# Mutating an antibody Fv against bacterial glutaredoxin

The target is a bacterial glutaredoxin: MSSVPVLMYSTPSCPYCRMAESLLRSKGVTPEQIRIDRDPQQRQVMTTRSHGRHTVPQIFIGEQHVGGYDDLAALDKKGLLDGLLRGKS

The starting Fv, with its heavy chain (HC) and light chain (LC) each numbered sequentially: VH: EVQLVESGGGLVQPGGSLRLSCAASGFTISGYYIHWVRKAPGKGLEWVARIFPLFDTTRYADSVKGRFTISADTSKNTAYLQMNSLRAEDTAVYYCSREGSSSIPGLLYWGQGTLVTVSS VL: DIQMTQSPSSLSASVGDRVTITCRASQDISLSLAWYQEKPGKAPKLLIYSASTLQSGVPSRFSGSRSGTDFTLTISSLQPEDFATYYCQQDFGEVWTFGQGTKVEIK

Modelled complex:
Amino acid sequence: MSSVPVLMYSTPSCPYCRMAESLLRSKGVTPEQIRIDRDPQQRQVMTTRSHGRHTVPQIFIGEQHVGGYDDLAALDKKGLLDGLLRGKS
Amino acid sequence: EVQLVESGGGLVQPGGSLRLSCAASGFTISGYYIHWVRKAPGKGLEWVARIFPLFDTTRYADSVKGRFTISADTSKNTAYLQMNSLRAEDTAVYYCSREGSSSIPGLLYWGQGTLVTVSS
Amino acid sequence: DIQMTQSPSSLSASVGDRVTITCRASQDISLSLAWYQEKPGKAPKLLIYSASTLQSGVPSRFSGSRSGTDFTLTISSLQPEDFATYYCQQDFGEVWTFGQGTKVEIK
């Protein structure tokens, strides 16, 4: 069982956000989503936390910035995502 | 290697219809935004439409809304632009393009274009 | 729709010159701007995305910057292969728009 919080910055009609959520749900994880489409303050927070990235999604597993959907999918392809979702071990 | 190949351009009379195809290879189109962009003679680039095939979500430029329909057939790995009620100002080279990735929002991959001429 | 006003419409320059092209958005678009190079008979080439991020394989003499709604493409030392038409393009809105283009010609 994952004990690590997962946070995703998103917008309502974002296809990559839907794909990221689907991948995480396939691992038994429902990410907390922060919508940025009508929230300039949260868009700024996302950009700062993601070291200058302005695209959605931006995904955080615990304290780690994973990146966007392509980064999440790459971790899964390498077999590294499951361990990250379970926390550091 | 990512490749996009447009086809279906030609000469058509005003008010007519034409369907453009964008055959993709080297990737599966279902997981990427596919765009149409056009360049009219003596004019600049104009964005026309986009689709995300997996979810069939589409957006159009105001200049073509109601006349053009973007679609995809994922089993053929091909996107389409159905152009109806064509006007002289629709005359252009039409490009099919794919965004780089979820992290690269620019139009990175382009076909060579197909010419559409709308003339009496 | 978000309008992108590009200037100048054309310029003449010599090899080695520093070239600056400006693009102004009609509203705040954050960092959602790309720059493209177009040569006759060829598809456009992505140079810069996200206002200032250089696409892989693009020479470091190209750079992008932002001040509010003003965006700048700079070529630090113009090369013979850089004579082309340049376009900015916003991806902030649901409808994308290009600037009118800037033709860079040999003096």

All structures and binding effects here are computed, and none has been measured.

## CDR-L1 and CDR-H3

Round 1. How would you sum up the effect of LC Ser30Asn on binding?

Prediction: essentially unaltered binding. In CDR-L1, LC Ser30 only grazes target Arg43. The longer asparagine also reaches target Thr47 and His54, but just as lightly, which may be why it changes so little. The starting design remains the incumbent, the best so far.

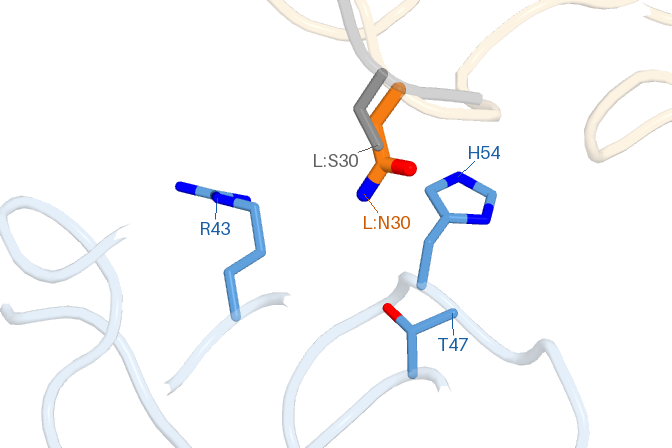
LC Ser30Asn near target Arg43, Thr47 and His54, with the old side chain gray, the new one orange and the target's residues blue. Each close-up shows one of several predicted models, with close polar atoms joined by dashes; only those that persist from model to model count as bonds in the text.

Round 2. In short, what is the expected effect of HC Ser102Gly?

Prediction: expected to diminish binding greatly. HC Ser102, in CDR-H3, rests against target Tyr16 and hydrogen-bonds to both the backbone and side chain of target Asp70. Glycine merely brushes target Tyr16 and Thr55, and LC Ser32 also loses its hydrogen bond to target His54. Removing the hydroxyl probably removes an anchor for the loop, so serine stays.

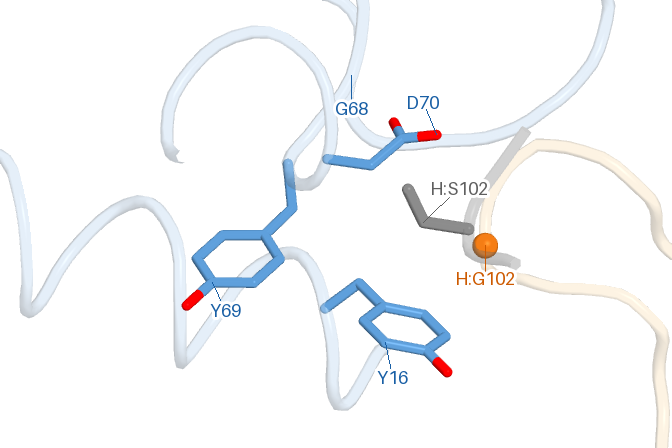
HC Ser102Gly with target Tyr16, Tyr69 and Asp70.

## CDR-H1 and the helix around target Tyr16

Round 3. Which way does affinity move with HC Gly31Asp?

Prediction: upward. HC Gly31, in CDR-H1, hydrogen-bonds to target Tyr16 through its backbone. Aspartate keeps that bond and adds a side chain that lies against target Met19. The gain plausibly comes from covering more of this helix, since no salt bridge appears. HC Asp31 joins the incumbent.

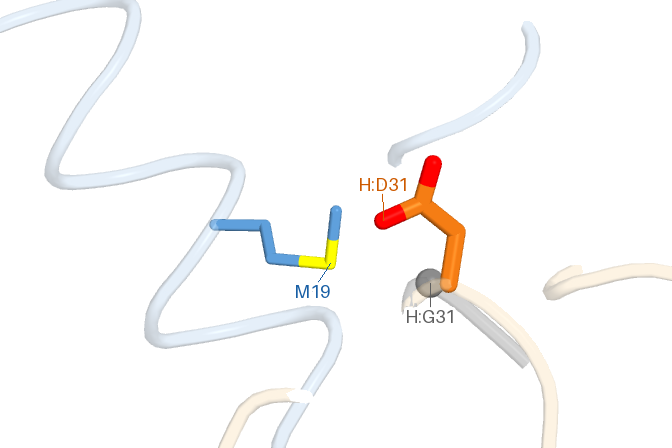
HC Gly31Asp beside target Met19.

Round 4. How do HC Tyr32Phe and HC Tyr33Leu rate together?

Prediction: very harmful, most likely. HC position 32 only skims target Tyr16 with either ring. HC Tyr33 sits against target Pro15 and Tyr16, whereas leucine reaches only Pro15, and the backbone bond from HC Asp31 to target Tyr16 disappears. CDR-H1 seems to loosen its hold, though neither mutation can be blamed alone. Both are dropped.

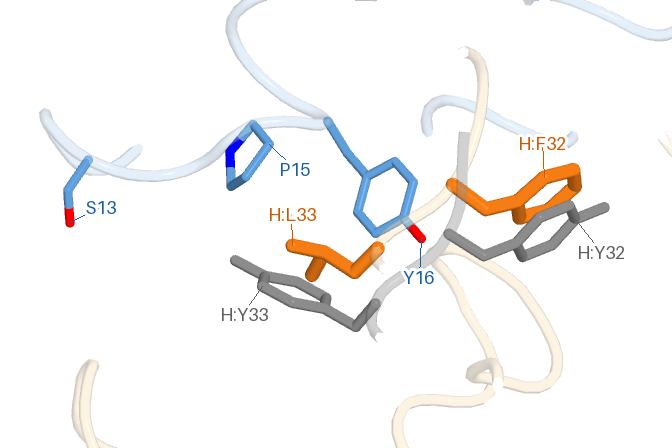
HC Tyr32Phe and HC Tyr33Leu with target Pro15 and Tyr16.

## CDR-H3 and the light-chain loops

Round 5. What is the consequence of HC Ser102Thr with HC Ser103Tyr?

Prediction: sharply reduced binding. Both CDR-H3 serines hydrogen-bond to target Asp70. With the replacements, the Fv cannot be placed reliably on the target, so there are no new contacts to interpret. A branched threonine and a bulky tyrosine may crowd this stretch of loop. The serines stay.

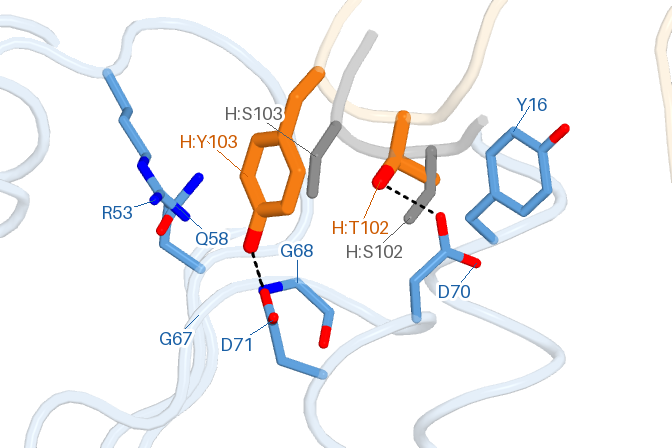
HC Ser102Thr and HC Ser103Tyr with target Tyr16, Arg53, Asp70 and Asp71.

Round 6. Briefly, what should we expect from LC Ser32Val?

Prediction: expected to diminish binding. LC Ser32, in CDR-L1, hydrogen-bonds to target His54. Valine has no hydroxyl and finds no lasting contact, while HC Tyr33 slips away from target Tyr16. A small polar side chain appears to suit this spot better than a branched hydrophobic one, and the incumbent stands.

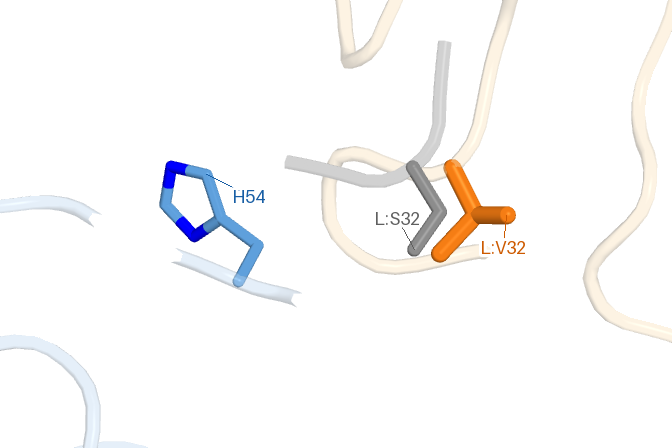
LC Ser32Val near target His54.

Round 7. In which direction does LC Trp96Ala take affinity?

Prediction: nowhere; it stays about level. Neither tryptophan nor alanine at this CDR-L3 position keeps in contact with the target, which fits the small effect of removing so large a ring. The mutation is not adopted in this round.

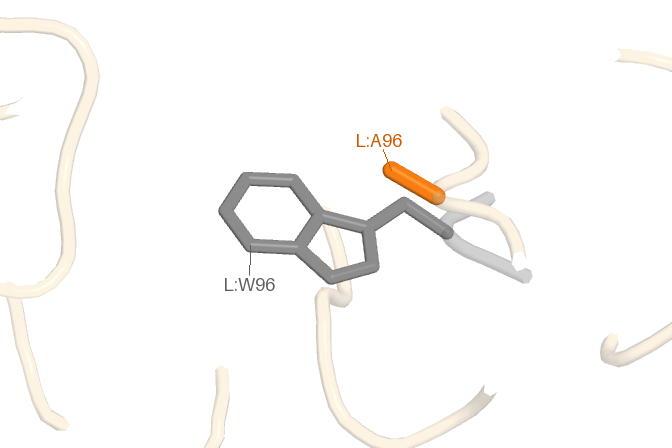
LC Trp96Ala, with no target residue close enough to draw.

Round 8. What rating do HC Pro105Thr and LC Ser32Ile earn as a pair?

Prediction: strongly harmful, in all likelihood. In CDR-H3, threonine lies against target Thr55 as proline does. Isoleucine, like valine before it, gives up the LC Ser32 bond to target His54, and the backbone bond from HC Asp31 to target Tyr16 goes too. Losing proline's rigidity could add to the cost, but its share is unknown. Neither mutation is kept.

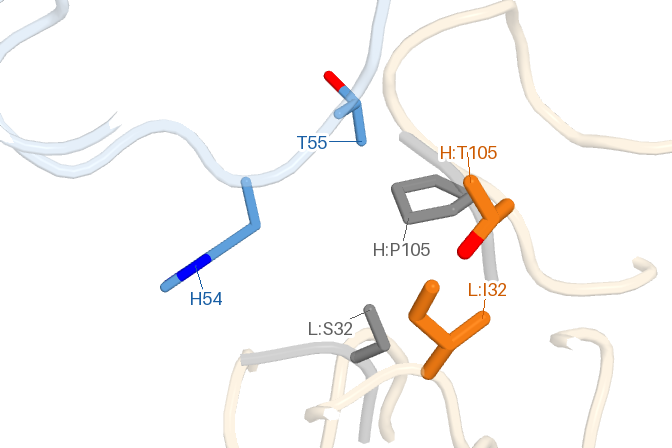
HC Pro105Thr and LC Ser32Ile with target His54 and Thr55.

Round 9. How would you summarize binding with LC Ser30Asn and LC Leu31Tyr?

Prediction: enhanced binding. LC Asn30 still only grazes target Arg43, and tyrosine takes over leucine's place against target His54. Elsewhere, HC Ser102 gains a hydrogen bond to the backbone of target Tyr69. In exchange, HC Tyr33 leaves target Tyr16, and LC Ser32 and LC Ser50 lose their hydrogen bonds to target His54, so those bonds appear dispensable here.

LC Ser30Asn did little alone, which points to the tyrosine, perhaps because its flat ring suits the histidine, though it is never tested separately. Both mutations enter the incumbent.

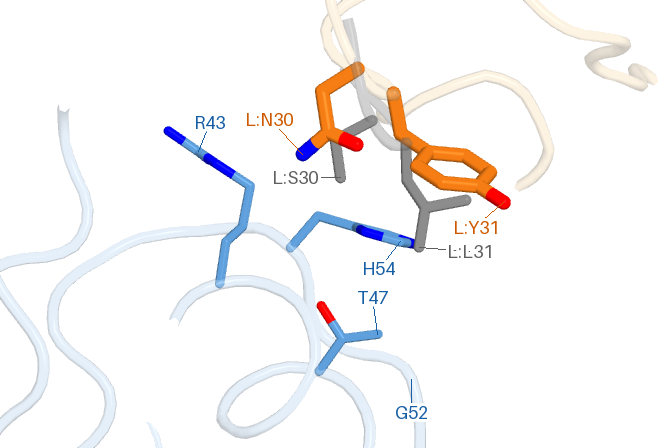
LC Ser30Asn and LC Leu31Tyr with target Arg43, Thr47 and His54.

## CDR-H1 and the loops facing target Asp70 and His54

Round 10. What is HC Ile29Phe expected to do?

Prediction: expected to have little or no effect. This CDR-H1 position makes no persistent contact with the target as either isoleucine or phenylalanine, and the hydrophobic swap seems tolerated. The incumbent is unchanged.

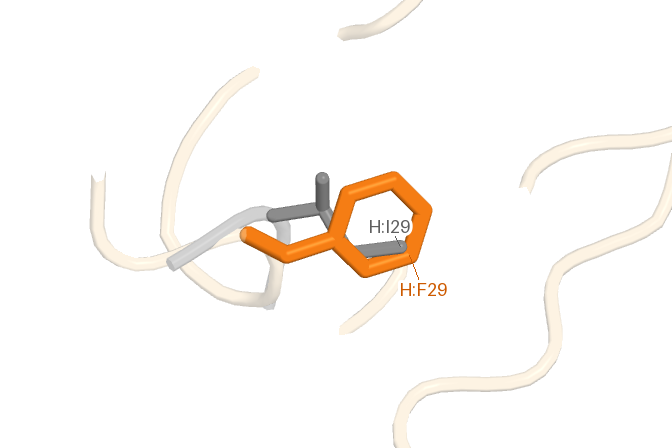
HC Ile29Phe, with no target residue near enough to show.

Round 11. Where does affinity go with HC Ser101Arg?

Prediction: steeply downward. HC Ser101, in CDR-H3, sits against target Asp70 and hydrogen-bonds to it. Arginine forms a salt bridge with that aspartate and also lies against target Tyr16 and Tyr69, while HC Ser102 gains backbone hydrogen bonds to target Thr55 and Asp70.

These richer contacts do not explain the result. Confining a long, charged side chain may cost more than the salt bridge returns. Serine stays.

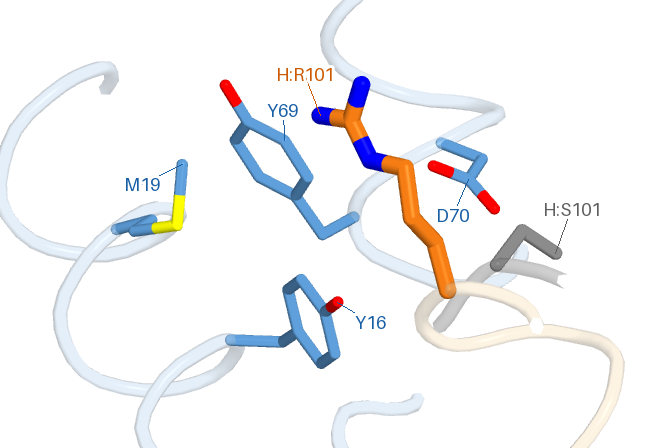
HC Ser101Arg with target Tyr16, Tyr69 and Asp70.

Round 12. How would you rate HC Ser103Ile combined with LC Tyr31Asn?

Prediction: most likely very harmful. In the incumbent, HC Ser103 hydrogen-bonds to target Arg53 and Asp70; isoleucine cannot, and only brushes target Arg53, Thr55, Gly68 and Asp71. Asparagine trades the tyrosine's packing against target His54 for glancing contact with target Gly52 and His54. LC Ser32 regains its bond to that histidine, apparently too little to offset changes at both sites. The pair is discarded.

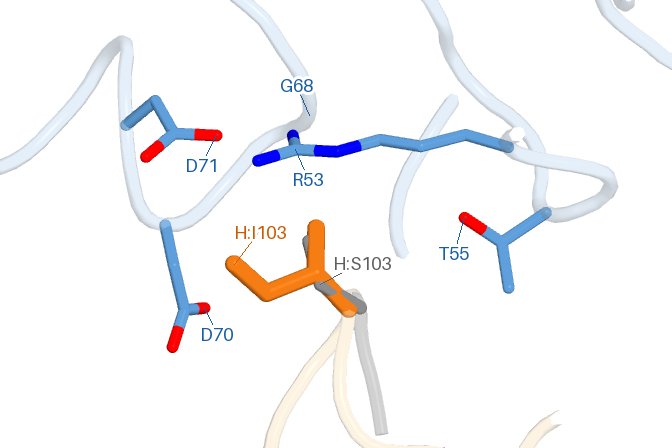
HC Ser103Ile with target Arg53, Thr55, Asp70 and Asp71.

Round 13. What do HC Asp31Tyr and HC Ser103Tyr mean for binding?

Prediction: greatly reduced binding. HC Tyr31 preserves the aspartate's contacts with target Tyr16 and Met19. HC Tyr103 leans on target Asp70 but lacks the serine's hydrogen bonds. HC Ser102 gains a backbone bond to target Asp70 yet loses its bond to target Tyr69, and HC Ser101 no longer nestles against Asp70. The disturbance centers on CDR-H3, making position 103 the likelier cause, though it is not isolated. The incumbent holds.

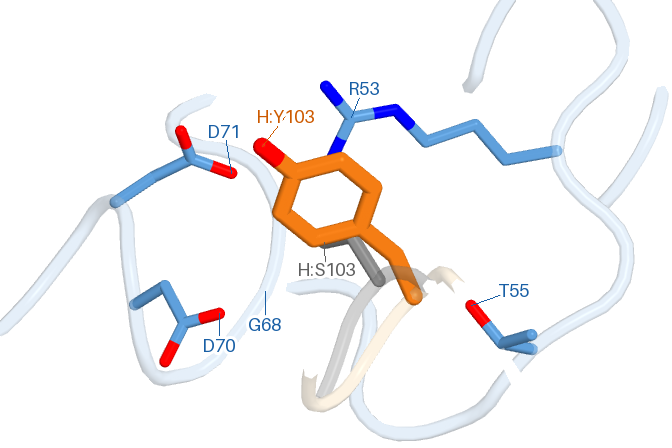
HC Ser103Tyr with target Arg53, Thr55 and Asp70.

## CDR-H2 and the other loops around target Pro15, Tyr16 and Met19

Round 14. What is the short answer on HC Phe52His with LC Tyr31Glu?

Prediction: expected to weaken binding severely. HC Phe52, in CDR-H2, covers target Pro15, Tyr16 and Met19, while LC Tyr31 rests on target His54. The double mutant has no dependable modelled position on the target. More polar side chains may be a poor match for these packing roles, but either mutation could be responsible. Neither is retained.

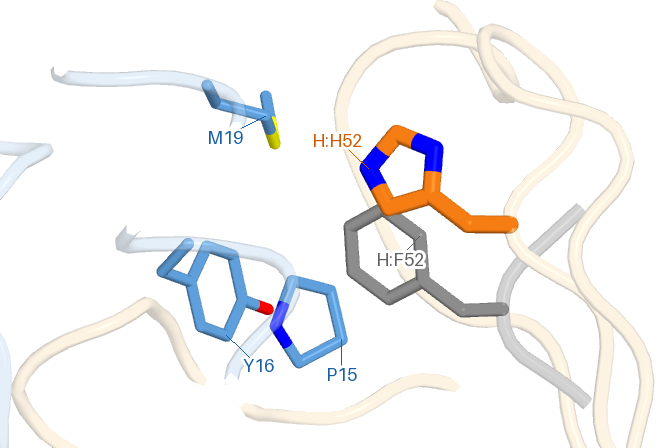
HC Phe52His with target Pro15, Tyr16 and Met19.

Round 15. Which way do HC Tyr32Trp and HC Ser102Tyr move affinity?

Prediction: far downward. HC Tyr32 has only slight contact with target Tyr16, whereas HC Ser102 packs against it and hydrogen-bonds to target Tyr69 and Asp70. With both enlarged, the placement of the Fv becomes uncertain. Alongside the glycine and threonine variants, this suggests that position 102 needs serine's compact hydroxyl, although the tryptophan may contribute. Both mutations are set aside.

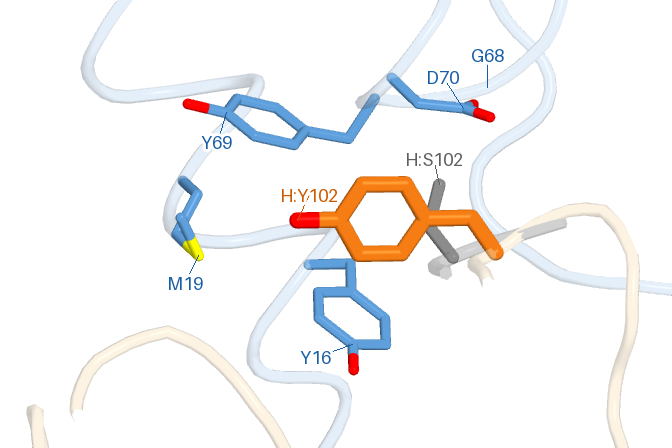
HC Ser102Tyr with target Tyr16, Tyr69 and Asp70.

Round 16. How does HC Phe55Ser rate as a modification?

Prediction: highly harmful, most likely. The ring of HC Phe55, in CDR-H2, lies across target Pro15, Arg18 and Met19. Serine is too small and polar to offer similar cover, and this mutation alone leaves the model without a credible binding arrangement. The ring appears to be a main support of the interface, and it stays.

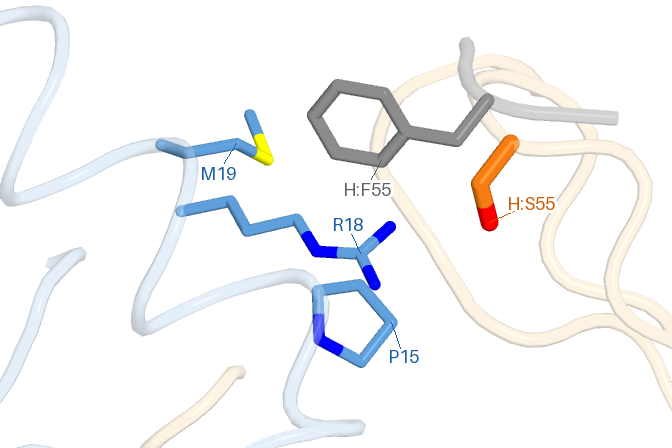
HC Phe55Ser with target Pro15, Arg18 and Met19.

Round 17. In summary, what follows from HC Phe52Leu and HC Ser101Phe?

Prediction: much reduced binding. Leucine keeps hydrophobic character but removes the ring facing target Pro15, Tyr16 and Met19. Phenylalanine puts bulk where a hydroxyl bonds to target Asp70. No trustworthy complex emerges, so the two effects cannot be separated, and the incumbent remains.

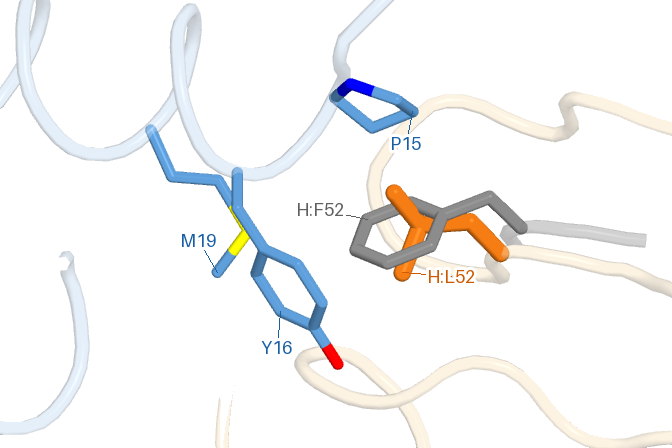
HC Phe52Leu with target Pro15, Tyr16 and Met19.

## CDR-H1 and CDR-L3

Round 18. Put briefly, what is expected of HC Ile29Phe together with LC Trp96Ala?

Prediction: expected to enhance binding. Neither position holds a steady contact with the target before or after, and each mutation was roughly neutral alone, the alanine on an earlier incumbent. Contacts do not explain the gain; a subtle change in how the loops are supported is one possibility. Both are carried forward.

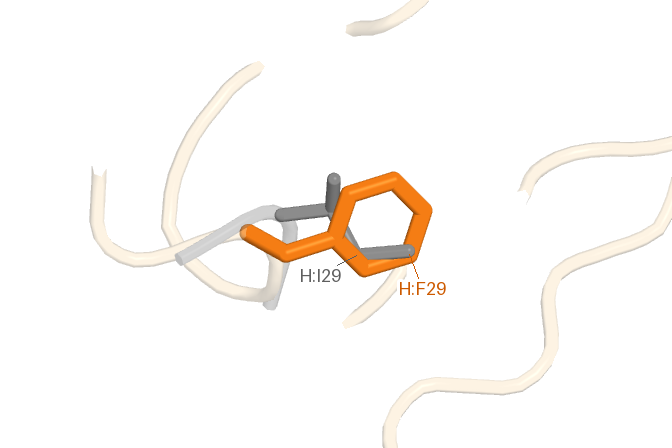
HC Ile29Phe, with no target residue within drawing range.

## The whole interface

The best design carries HC Ile29Phe, HC Gly31Asp, LC Ser30Asn, LC Leu31Tyr and LC Trp96Ala. It is predicted to bind far better than the starting Fv, with a confidently modelled interface.

Its sequence is: VH: EVQLVESGGGLVQPGGSLRLSCAASGFTFSDYYIHWVRKAPGKGLEWVARIFPLFDTTRYADSVKGRFTISADTSKNTAYLQMNSLRAEDTAVYYCSREGSSSIPGLLYWGQGTLVTVSS VL: DIQMTQSPSSLSASVGDRVTITCRASQDINYSLAWYQEKPGKAPKLLIYSASTLQSGVPSRFSGSRSGTDFTLTISSLQPEDFATYYCQQDFGEVATFGQGTKVEIK

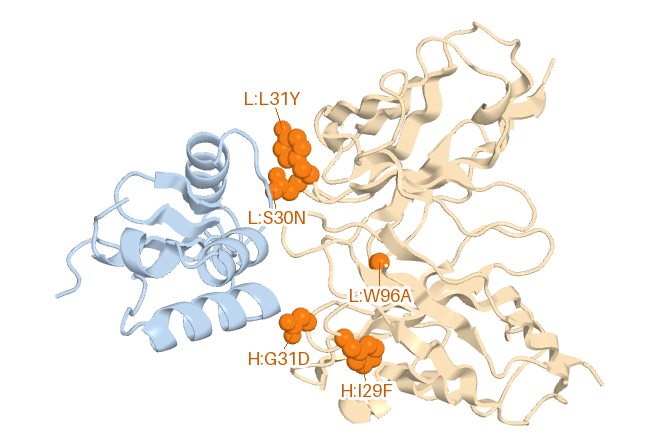
The whole final complex, with the target pale blue, the binder pale orange and side chains that differ from the start as orange spheres.

On the helix bearing target Pro15, Tyr16, Arg18 and Met19, the predictions favor broad hydrophobic cover from HC Tyr33, Phe52, Leu54 and Phe55. The clearest evidence is for HC Phe55, since positions 33 and 52 change only in pairs and 54 is untested. HC Asp31 is preferred to glycine, adding contact with target Met19 while keeping the backbone bond to Tyr16.

Around target Asp70, they favor small hydroxyl side chains at HC 101, 102 and 103, with HC Pro105 nearby against target Thr55. Every variant that replaces one of these serines fares much worse, even the one that forms a salt bridge.

At target His54, they favor an aromatic LC Tyr31, flanked by the small, polar LC Ser32 and by LC Asn30, which settles against target Arg43 in the final model. HC Phe29 and LC Ala96 are favored together, without direct contact.

The changes to avoid, on these predictions, are shrinking the heavy chain's contacting rings, introducing bulk or glycine among the CDR-H3 serines, and placing a branched hydrophobic side chain at LC 32.